Side-chain recognition between a minibinder and the UPF0102 protein CHU93_11095

The target is CHU93_11095, a protein of the UPF0102 family from Sandarakinorhabdus. Its site is formed by the face of a helix bearing both arginines and nonpolar side chains, together with neighboring strand residues and a largely nonpolar loop.

Target sequence: MADRRARERWGRRAEQIAAIWLIAKGYRLLARRVQTPGGEIDLVMRTADTLVFVEVKARATLDSVLAALHPAAQRRCQAAARWLSPRFGWPGAAIRHDAVLIRPWALPRHLIGIWRDE

The starting binder, 80 residues long: NQAIEALLKIVEDDPDQGKPDRKVVLAVLEQAKEADKNGESFTLTKDQQRKAIRTFARLFGNPPIAGFLVAFLVAVAAGQ

Modelled complex:
């Protein structure tokens, strides 16, 4: 019980850190923890020309994030993004999928374009 | 500025509401929010910066990000 609550607080904090980090880099936050039939998207962000779907990875290594890029996970995330595009998108918007790795004693690592959206 | 608003909410929701640093950090964040909205600037004192670093390091459990957030706050206050 206590370990689960601590992990939930760390996951929530990691998401807050990632959002603030990306906003400081010039991204605009559109929504957090958005539900879709294909699952939850941690952050929906944008730039001037791109709609960006962000996964926040707490306590993960870079290698573990890259290993999770197998085709089934990619298909689920891309389907969720397509489901959300009418709600958050605009004419001419490019679609991009990013990850942010959060670690306790390091600055966030922002991985841009983790999947090709074809 | 969405980052200032997010920081405000996080500090407002801090259960340790009796700390004197909290009042100072809330006041700085509110001032930054209004200055950013109005296109105005102000300078954080070194005391305000130290208090913000301590508060963010405690709340986020991440000293490097606390340093970054204070640098970001200083830049926003200066109108950057």
């Amino acid at each position: 019980m206590a370990d689960r609550r601590a992990r939930e607080r760390w996951g929530r904090r990691a998401e807050q850190i990632a959002a603030i980090w990306l906003i400081a880099k010039g991204y605009r936050l559109l929504a957090r923890r958005v539900q879709t039939p294909g699952g939850e998207i941690d952050l929906v962000m944008r730039t001037a020309d791109t709609l960006v779907f962000v996964e926040v990875k707490a306590r993960a290594t870079l290698d573990s994030v890259l290993a999770a890029l197998h085709p089934a996970a990619q298909r689920r995330c891309q389907a969720a993004a397509r489901w959300l595009s009418p709600r958050f998108g605009w004419p001419g918007a490019a679609i991009r999928h990013d990850a942010v790795l959060i670690r306790p004693w390091a600055l966030p690592r922002h991985l841009i374009g983790i999947w090709r959206d074809e | 500025n969405q980052a200032i608003e997010a920081l405000l909410k996080i500090v407002e929701d801090d259960p340790d509401q009796g700390k004197p640093d909290r009042k100072v950090v809330l006041a700085v964040l509110e001032q930054a929010k209004e200055a950013d909205k109005n296109g105005e600037s102000f300078t954080l004192t070194k005391d305000q910066q130290r208090k913000a670093i301590r508060t963010f390091a405690r709340l986020f459990g991440n000293p490097p990000i606390a340093g970054f957030l204070v640098a970001f706050l200083v830049a926003v206050a200066a109108g950057q």

Helix 1 of the starting binder lies against target Q16, I20, I23 and L29, while helix 3 meets target R13, I17 and I20. Binder N62 forms hydrogen bonds to the backbone of the target loop, which runs from R103 to P108, and helix 4 extends from that loop to target W21 and A24. All structures and outcomes here are computed predictions, and real binding may differ. Each variant is compared with the baseline, the best design up to that point.

The mutation F72V, in binder helix 4, leaves predicted affinity about the same and is not kept. The phenylalanine rests against target A24, whereas the shorter valine has no lasting contact with the target. Binder F68 and L69 come to touch target I20, which may compensate, although binder A3 parts from target I23.

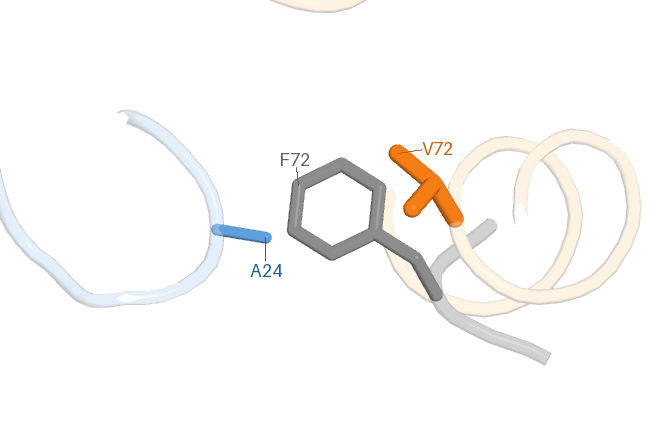
F72V beside target A24, with the old side chain in gray, the new one in orange and the target in blue. Dashes in these pictures mark polar contacts in a single prediction; the text counts only contacts that most of the models share.

One turn earlier on that helix, F68L is expected to reduce affinity sharply. In the baseline, binder F68 lies against target W21 and A24; with leucine, the binder cannot be placed reliably on the target. Since leucine is also nonpolar, hydrophobicity alone seems insufficient, and the broad, flat ring probably matters.

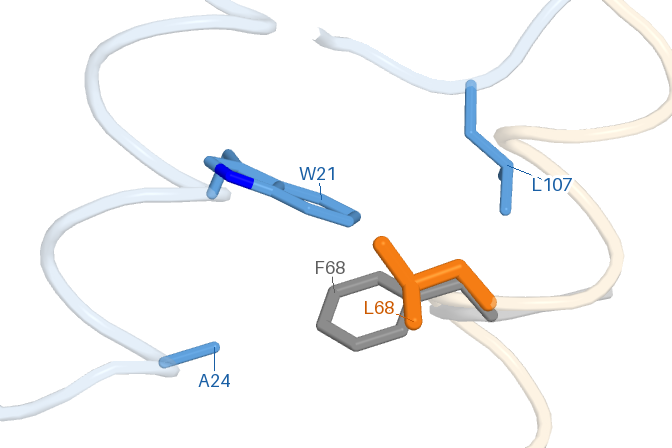
F68L with target W21, A24 and L107.

With F68H, predicted binding is far weaker. Again no dependable arrangement of the complex emerges, so the histidine's contacts are unknown. It retains a flat ring, but a smaller and more polar one, which is plausibly a poor partner for target W21 and A24. F68 stays.

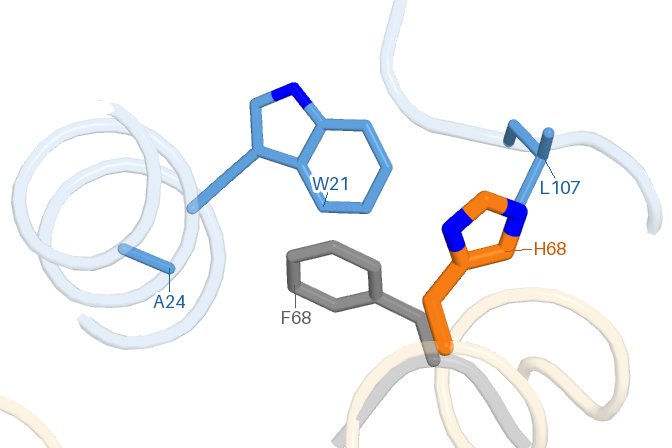
F68H with target W21, A24 and L107.

In binder helix 1, A3R is computed to be strongly unfavorable and is dropped. The alanine methyl group touches target I23, while the arginine variant has no well-defined binding mode. A long, charged side chain may be hard to accommodate so close to a nonpolar surface.

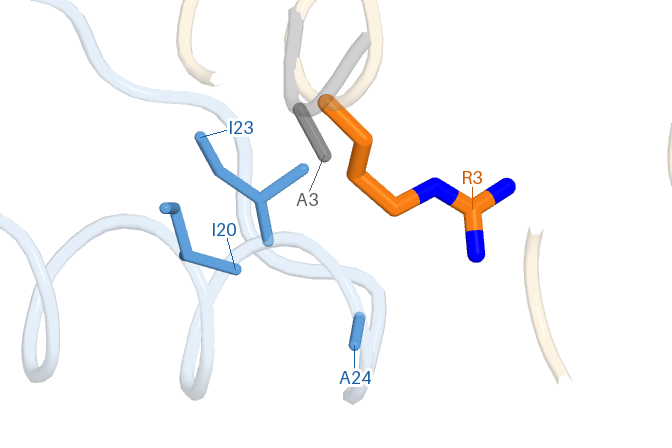
A3R near target I20, I23 and A24.

The mutation A6L is predicted to improve binding, and the variant becomes the baseline. Both alanine and leucine at this helix 1 position contact target I20, so no new partner accounts for the gain. The larger side chain probably covers the same hydrophobic patch more completely, shielding more of it from water.

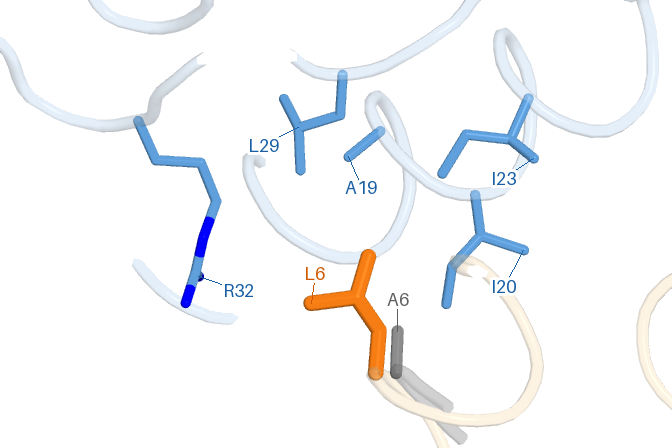
A6L among target A19, I20, I23, L29 and R32.

Near the start of binder helix 4, P64M is computed to be neutral and is not carried forward. Proline sits against W105, A106 and L107 of the target loop. Methionine gives up W105 but keeps the others, suggesting that a flexible nonpolar chain can stand in for the rigid ring.

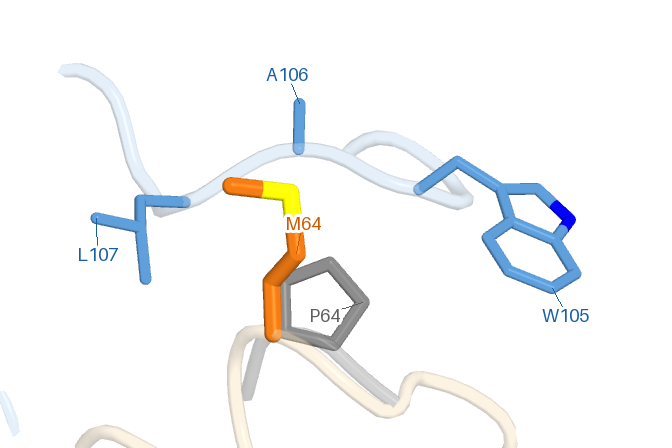
P64M beside target W105, A106 and L107.

Predicted affinity falls steeply with F68D. The phenylalanine's packing against target W21 and A24 gives way to a complex too uncertain to interpret. Aspartate is short, and its charge is costly to remove from water. Taken with leucine and histidine, it suggests that this position needs a side chain both large and hydrophobic, and the baseline retains F68.

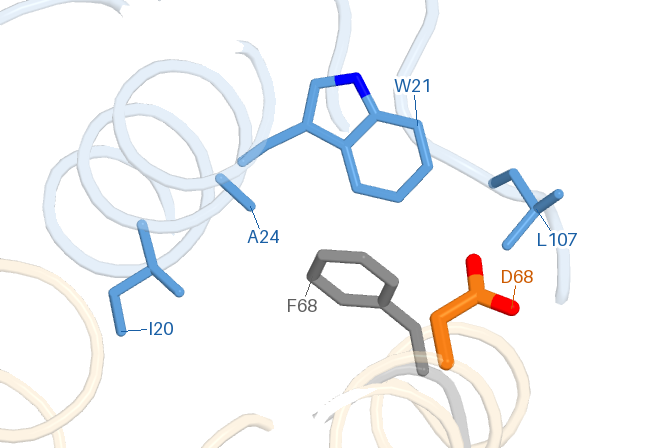
F68D with target I20, W21, A24 and L107.

The charge reversal K9E, in binder helix 1, is expected to enhance affinity greatly. Lysine has no stable partner on the target, but glutamate forms a hydrogen bond with target Q16 and a salt bridge with target R32. Binder L6 also gains contact with target A19 and R32, and binder D13 with target R9. Replacing a positive charge with a negative one beside an arginine-rich surface probably turns repulsion into attraction and seats the helix more closely. K9E joins A6L in the baseline.

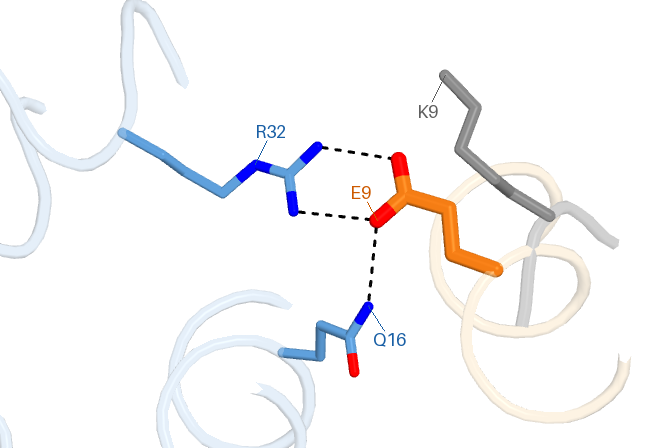
K9E with target Q16 and R32.

Predicted binding hardly changes with L59S, in binder helix 3, so leucine remains. It lies against target R13 and shares a backbone hydrogen bond with it, whereas serine only grazes that arginine. Binder D13 also loses its packing against target R9. These contacts apparently contribute little on balance.

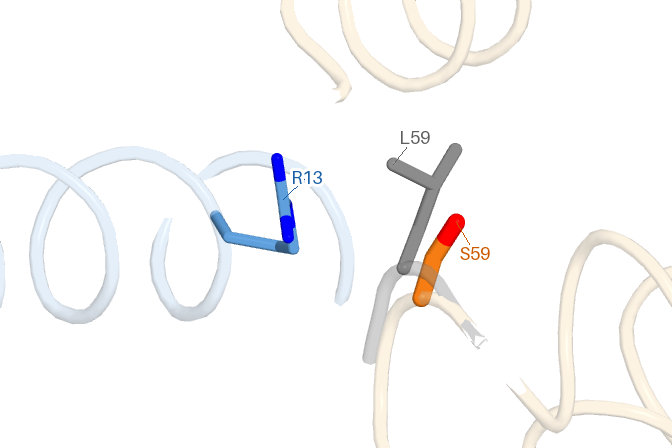
L59S beside target R13.

Near the binder's N terminus, Q2L is predicted to impair binding and is set aside. Glutamine both touches target L29 and forms a hydrogen bond to its backbone. Leucine preserves the packing but cannot make the bond, and binder L6 loses contact with target A19. Either loss might contribute, though this variant alone does not establish a cause.

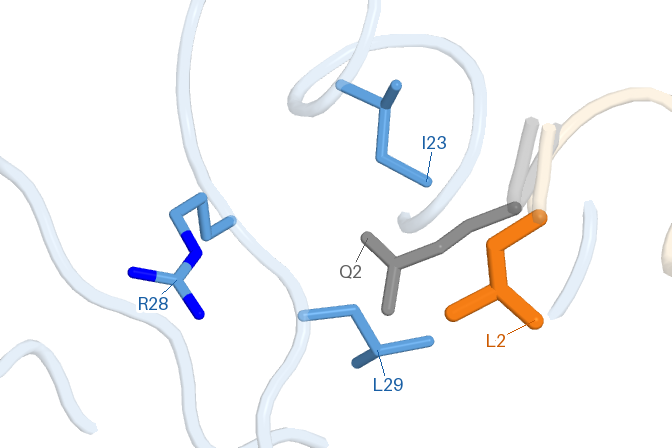
Q2L near target I23, R28 and L29.

The A3Y variant has much weaker predicted binding, and the baseline stands. Binder A3 now contacts target I20 and I23, of which tyrosine keeps only I20. Although binder I10 gains target R13, packing is lost between binder L6 and target R32, binder D13 and target R9, and binder P64 and target A106. Such scattered changes suggest that the bulky ring shifts the binder as a whole.

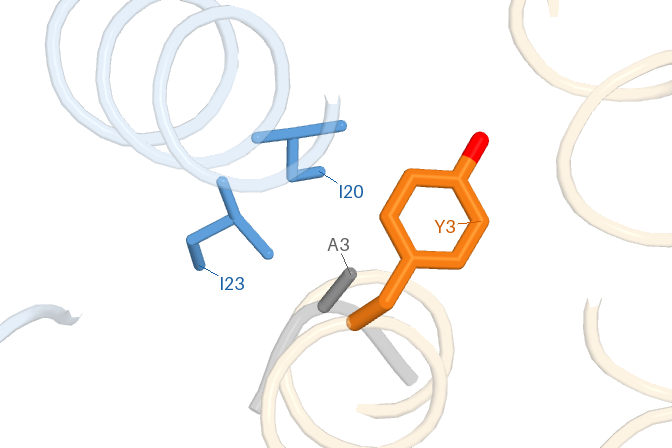
A3Y with target I20 and I23.

At the same position, A3L has no appreciable effect on predicted affinity and is not adopted. Leucine also keeps target I20 and gives up I23. Binder Q2 gains target I23 and binder F60 gains target I20, while binder L6 and D13 lose their packing against target R32 and R9, and binder E9 loses its hydrogen bond to target Q16. The position seems to have room for a medium-sized side chain, though not for tyrosine or arginine.

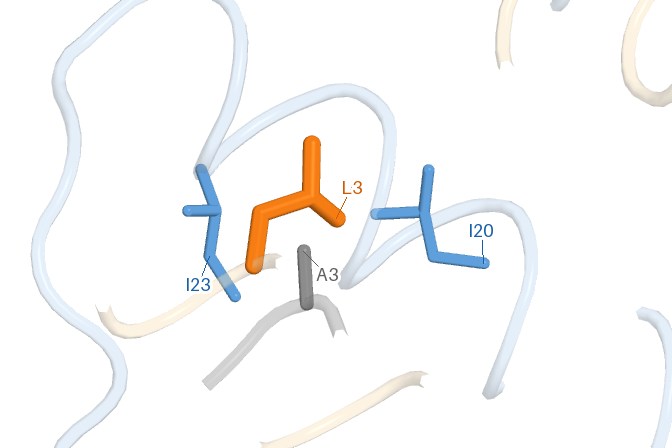
A3L with target I20 and I23.

Lengthening an acidic side chain in binder helix 1 through D13E leaves predicted binding level with the baseline, which keeps aspartate. Either residue forms a salt bridge with target R12. Glutamate trades packing against target R9 for R12 and adds a hydrogen bond to target Q16. Binder E9 also pairs with target R12, while binder F72 loses target I20. Extra polar contacts need not bring a net gain, perhaps because they replace good interactions with water.

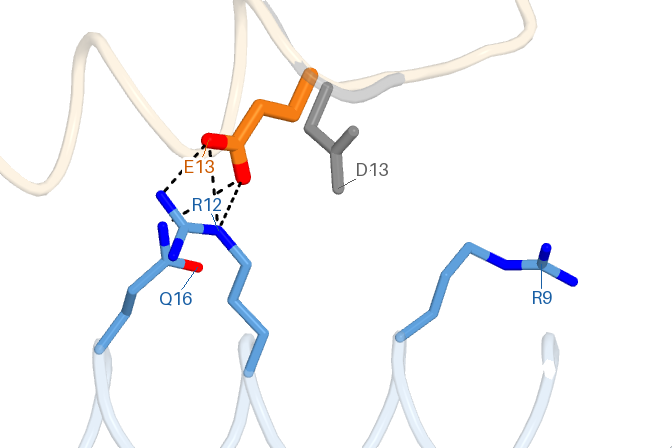
D13E among target R9, R12 and Q16.

The mutation E30N, in binder helix 2, is computed to make no real difference and is not retained. Neither glutamate nor asparagine makes a persistent contact with the target, consistent with a position outside the interface.

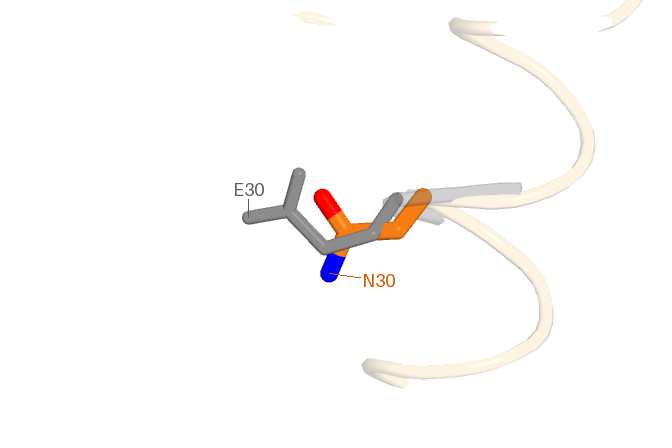
E30N, with no target residue close enough to be drawn.

Predicted affinity holds steady with L6I, and leucine stays in the baseline. Binder L6 reaches target A19, I20 and R32, whereas isoleucine, which branches nearer the backbone, meets target Q16 and I20. Binder D13 loses its packing against target R9. Both isomers cover target I20 with more nonpolar bulk than alanine offers, which may matter more than their exact shape.

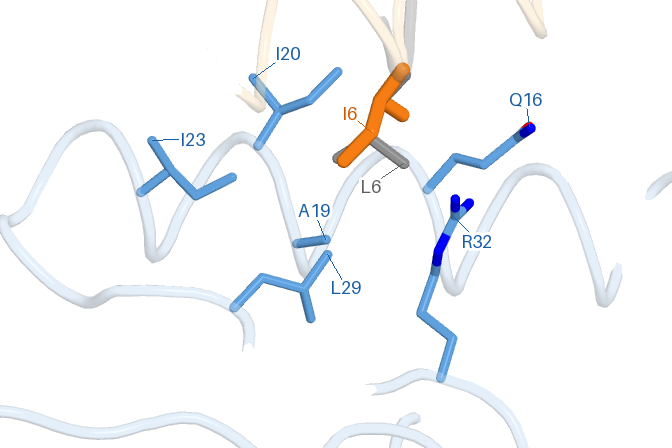
L6I among target Q16, A19, I20, I23, L29 and R32.

In binder helix 3, F60T is computed to be favorable and enters the baseline. Phenylalanine contacts target R13 and I17, and the smaller threonine keeps only I17. The gains appear in helix 1, where binder L6 meets target Q16, binder I10 meets target R13, and binder D13 forms a backbone hydrogen bond with that same arginine. Removing the ring may give target R13 and binder helix 1 room to settle together.

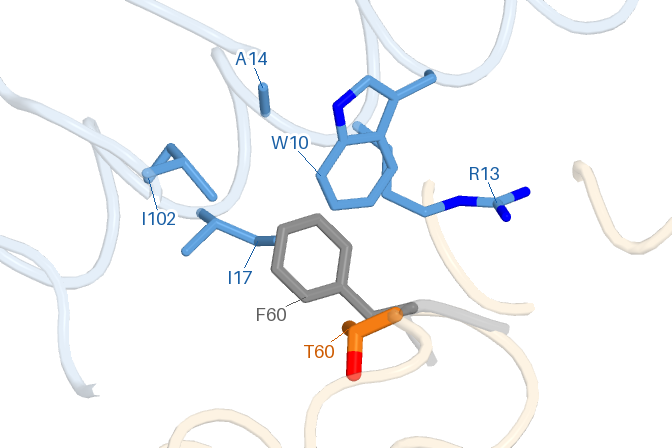
F60T with target W10, R13, A14, I17 and I102.

The A3S variant is expected to bind about as well as the baseline, so alanine is kept. In this background binder A3 only brushes target I20 and I23, while serine rests against I23. Binder F72 also gains target I23, but binder L6 loses target A19 and binder T60 loses target I17. A small polar group appears tolerable here, in keeping with a constraint mainly on size.

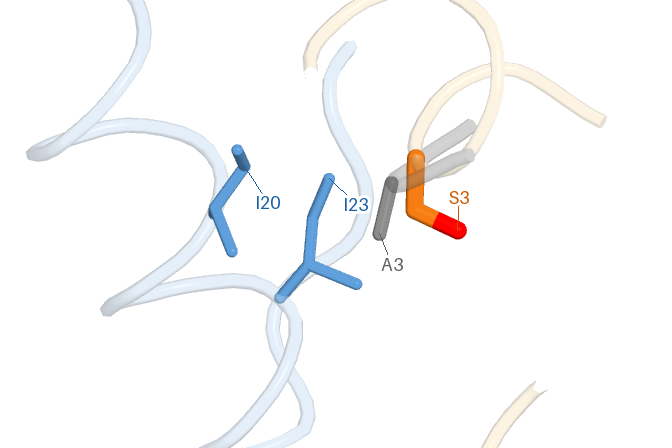
A3S with target I20 and I23.

With Q2I, predicted binding is essentially unchanged, and glutamine remains. Isoleucine touches target L29 without the backbone hydrogen bond. Binder A3 gains target I23, while binder L6 and T60 lose target A19 and I17, respectively. Because Q2L also gives up the hydrogen bond and the A19 contact, those losses alone cannot explain its predicted penalty, and the contacts do not clearly show why the isomers differ.

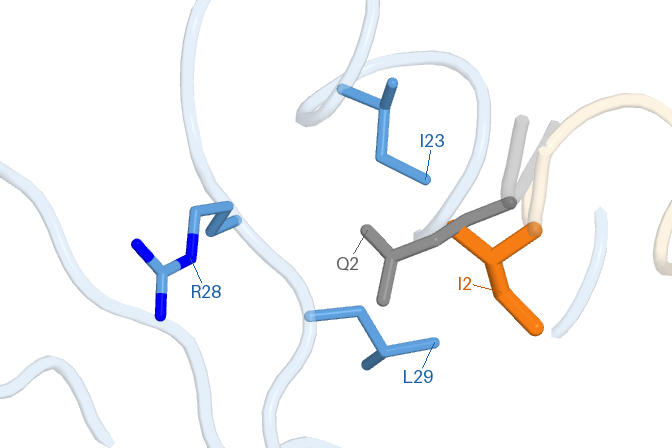
Q2I near target I23, R28 and L29.

The best design overall carries A6L, K9E and F60T. Its interface is modelled with confidence, and its predicted binding is far stronger than that of the starting binder.

Final sequence: NQAIELLLEIVEDDPDQGKPDRKVVLAVLEQAKEADKNGESFTLTKDQQRKAIRTFARLTGNPPIAGFLVAFLVAVAAGQ

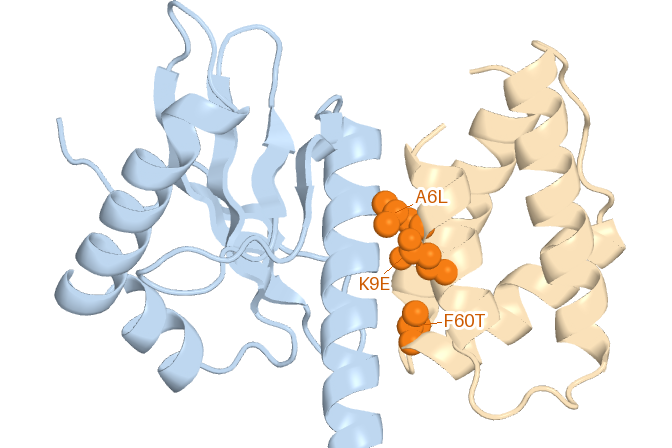
The whole final complex, with the target in pale blue, the binder in pale orange and the side chains changed by A6L, K9E and F60T as orange spheres.

Against this target, the predictions favor a binder that covers the nonpolar part of the target helix and offers acidic residues to the nearby arginines. Binder F68 appears to anchor the interface at target I20, W21 and A24, and leucine, histidine and aspartate are all poor substitutes. Binder position 6 is best filled by leucine or isoleucine over target I20, which binder L7, L69 and F72 also contact. Glutamate is strongly preferred to lysine at binder position 9, facing target Q16 and R32, and either acid at position 13 pairs with target R12. Binder N62 through I65 engage the target loop, although of these only position 64 is varied, and it accepts methionine as well as proline.

The predictions also favor limiting bulk in places. Threonine is preferred to phenylalanine at binder position 60, beside target I17. Binder position 3 accepts alanine, serine or leucine, but arginine and tyrosine are best avoided there, and at binder position 2, against target L29, glutamine or isoleucine is favored over leucine.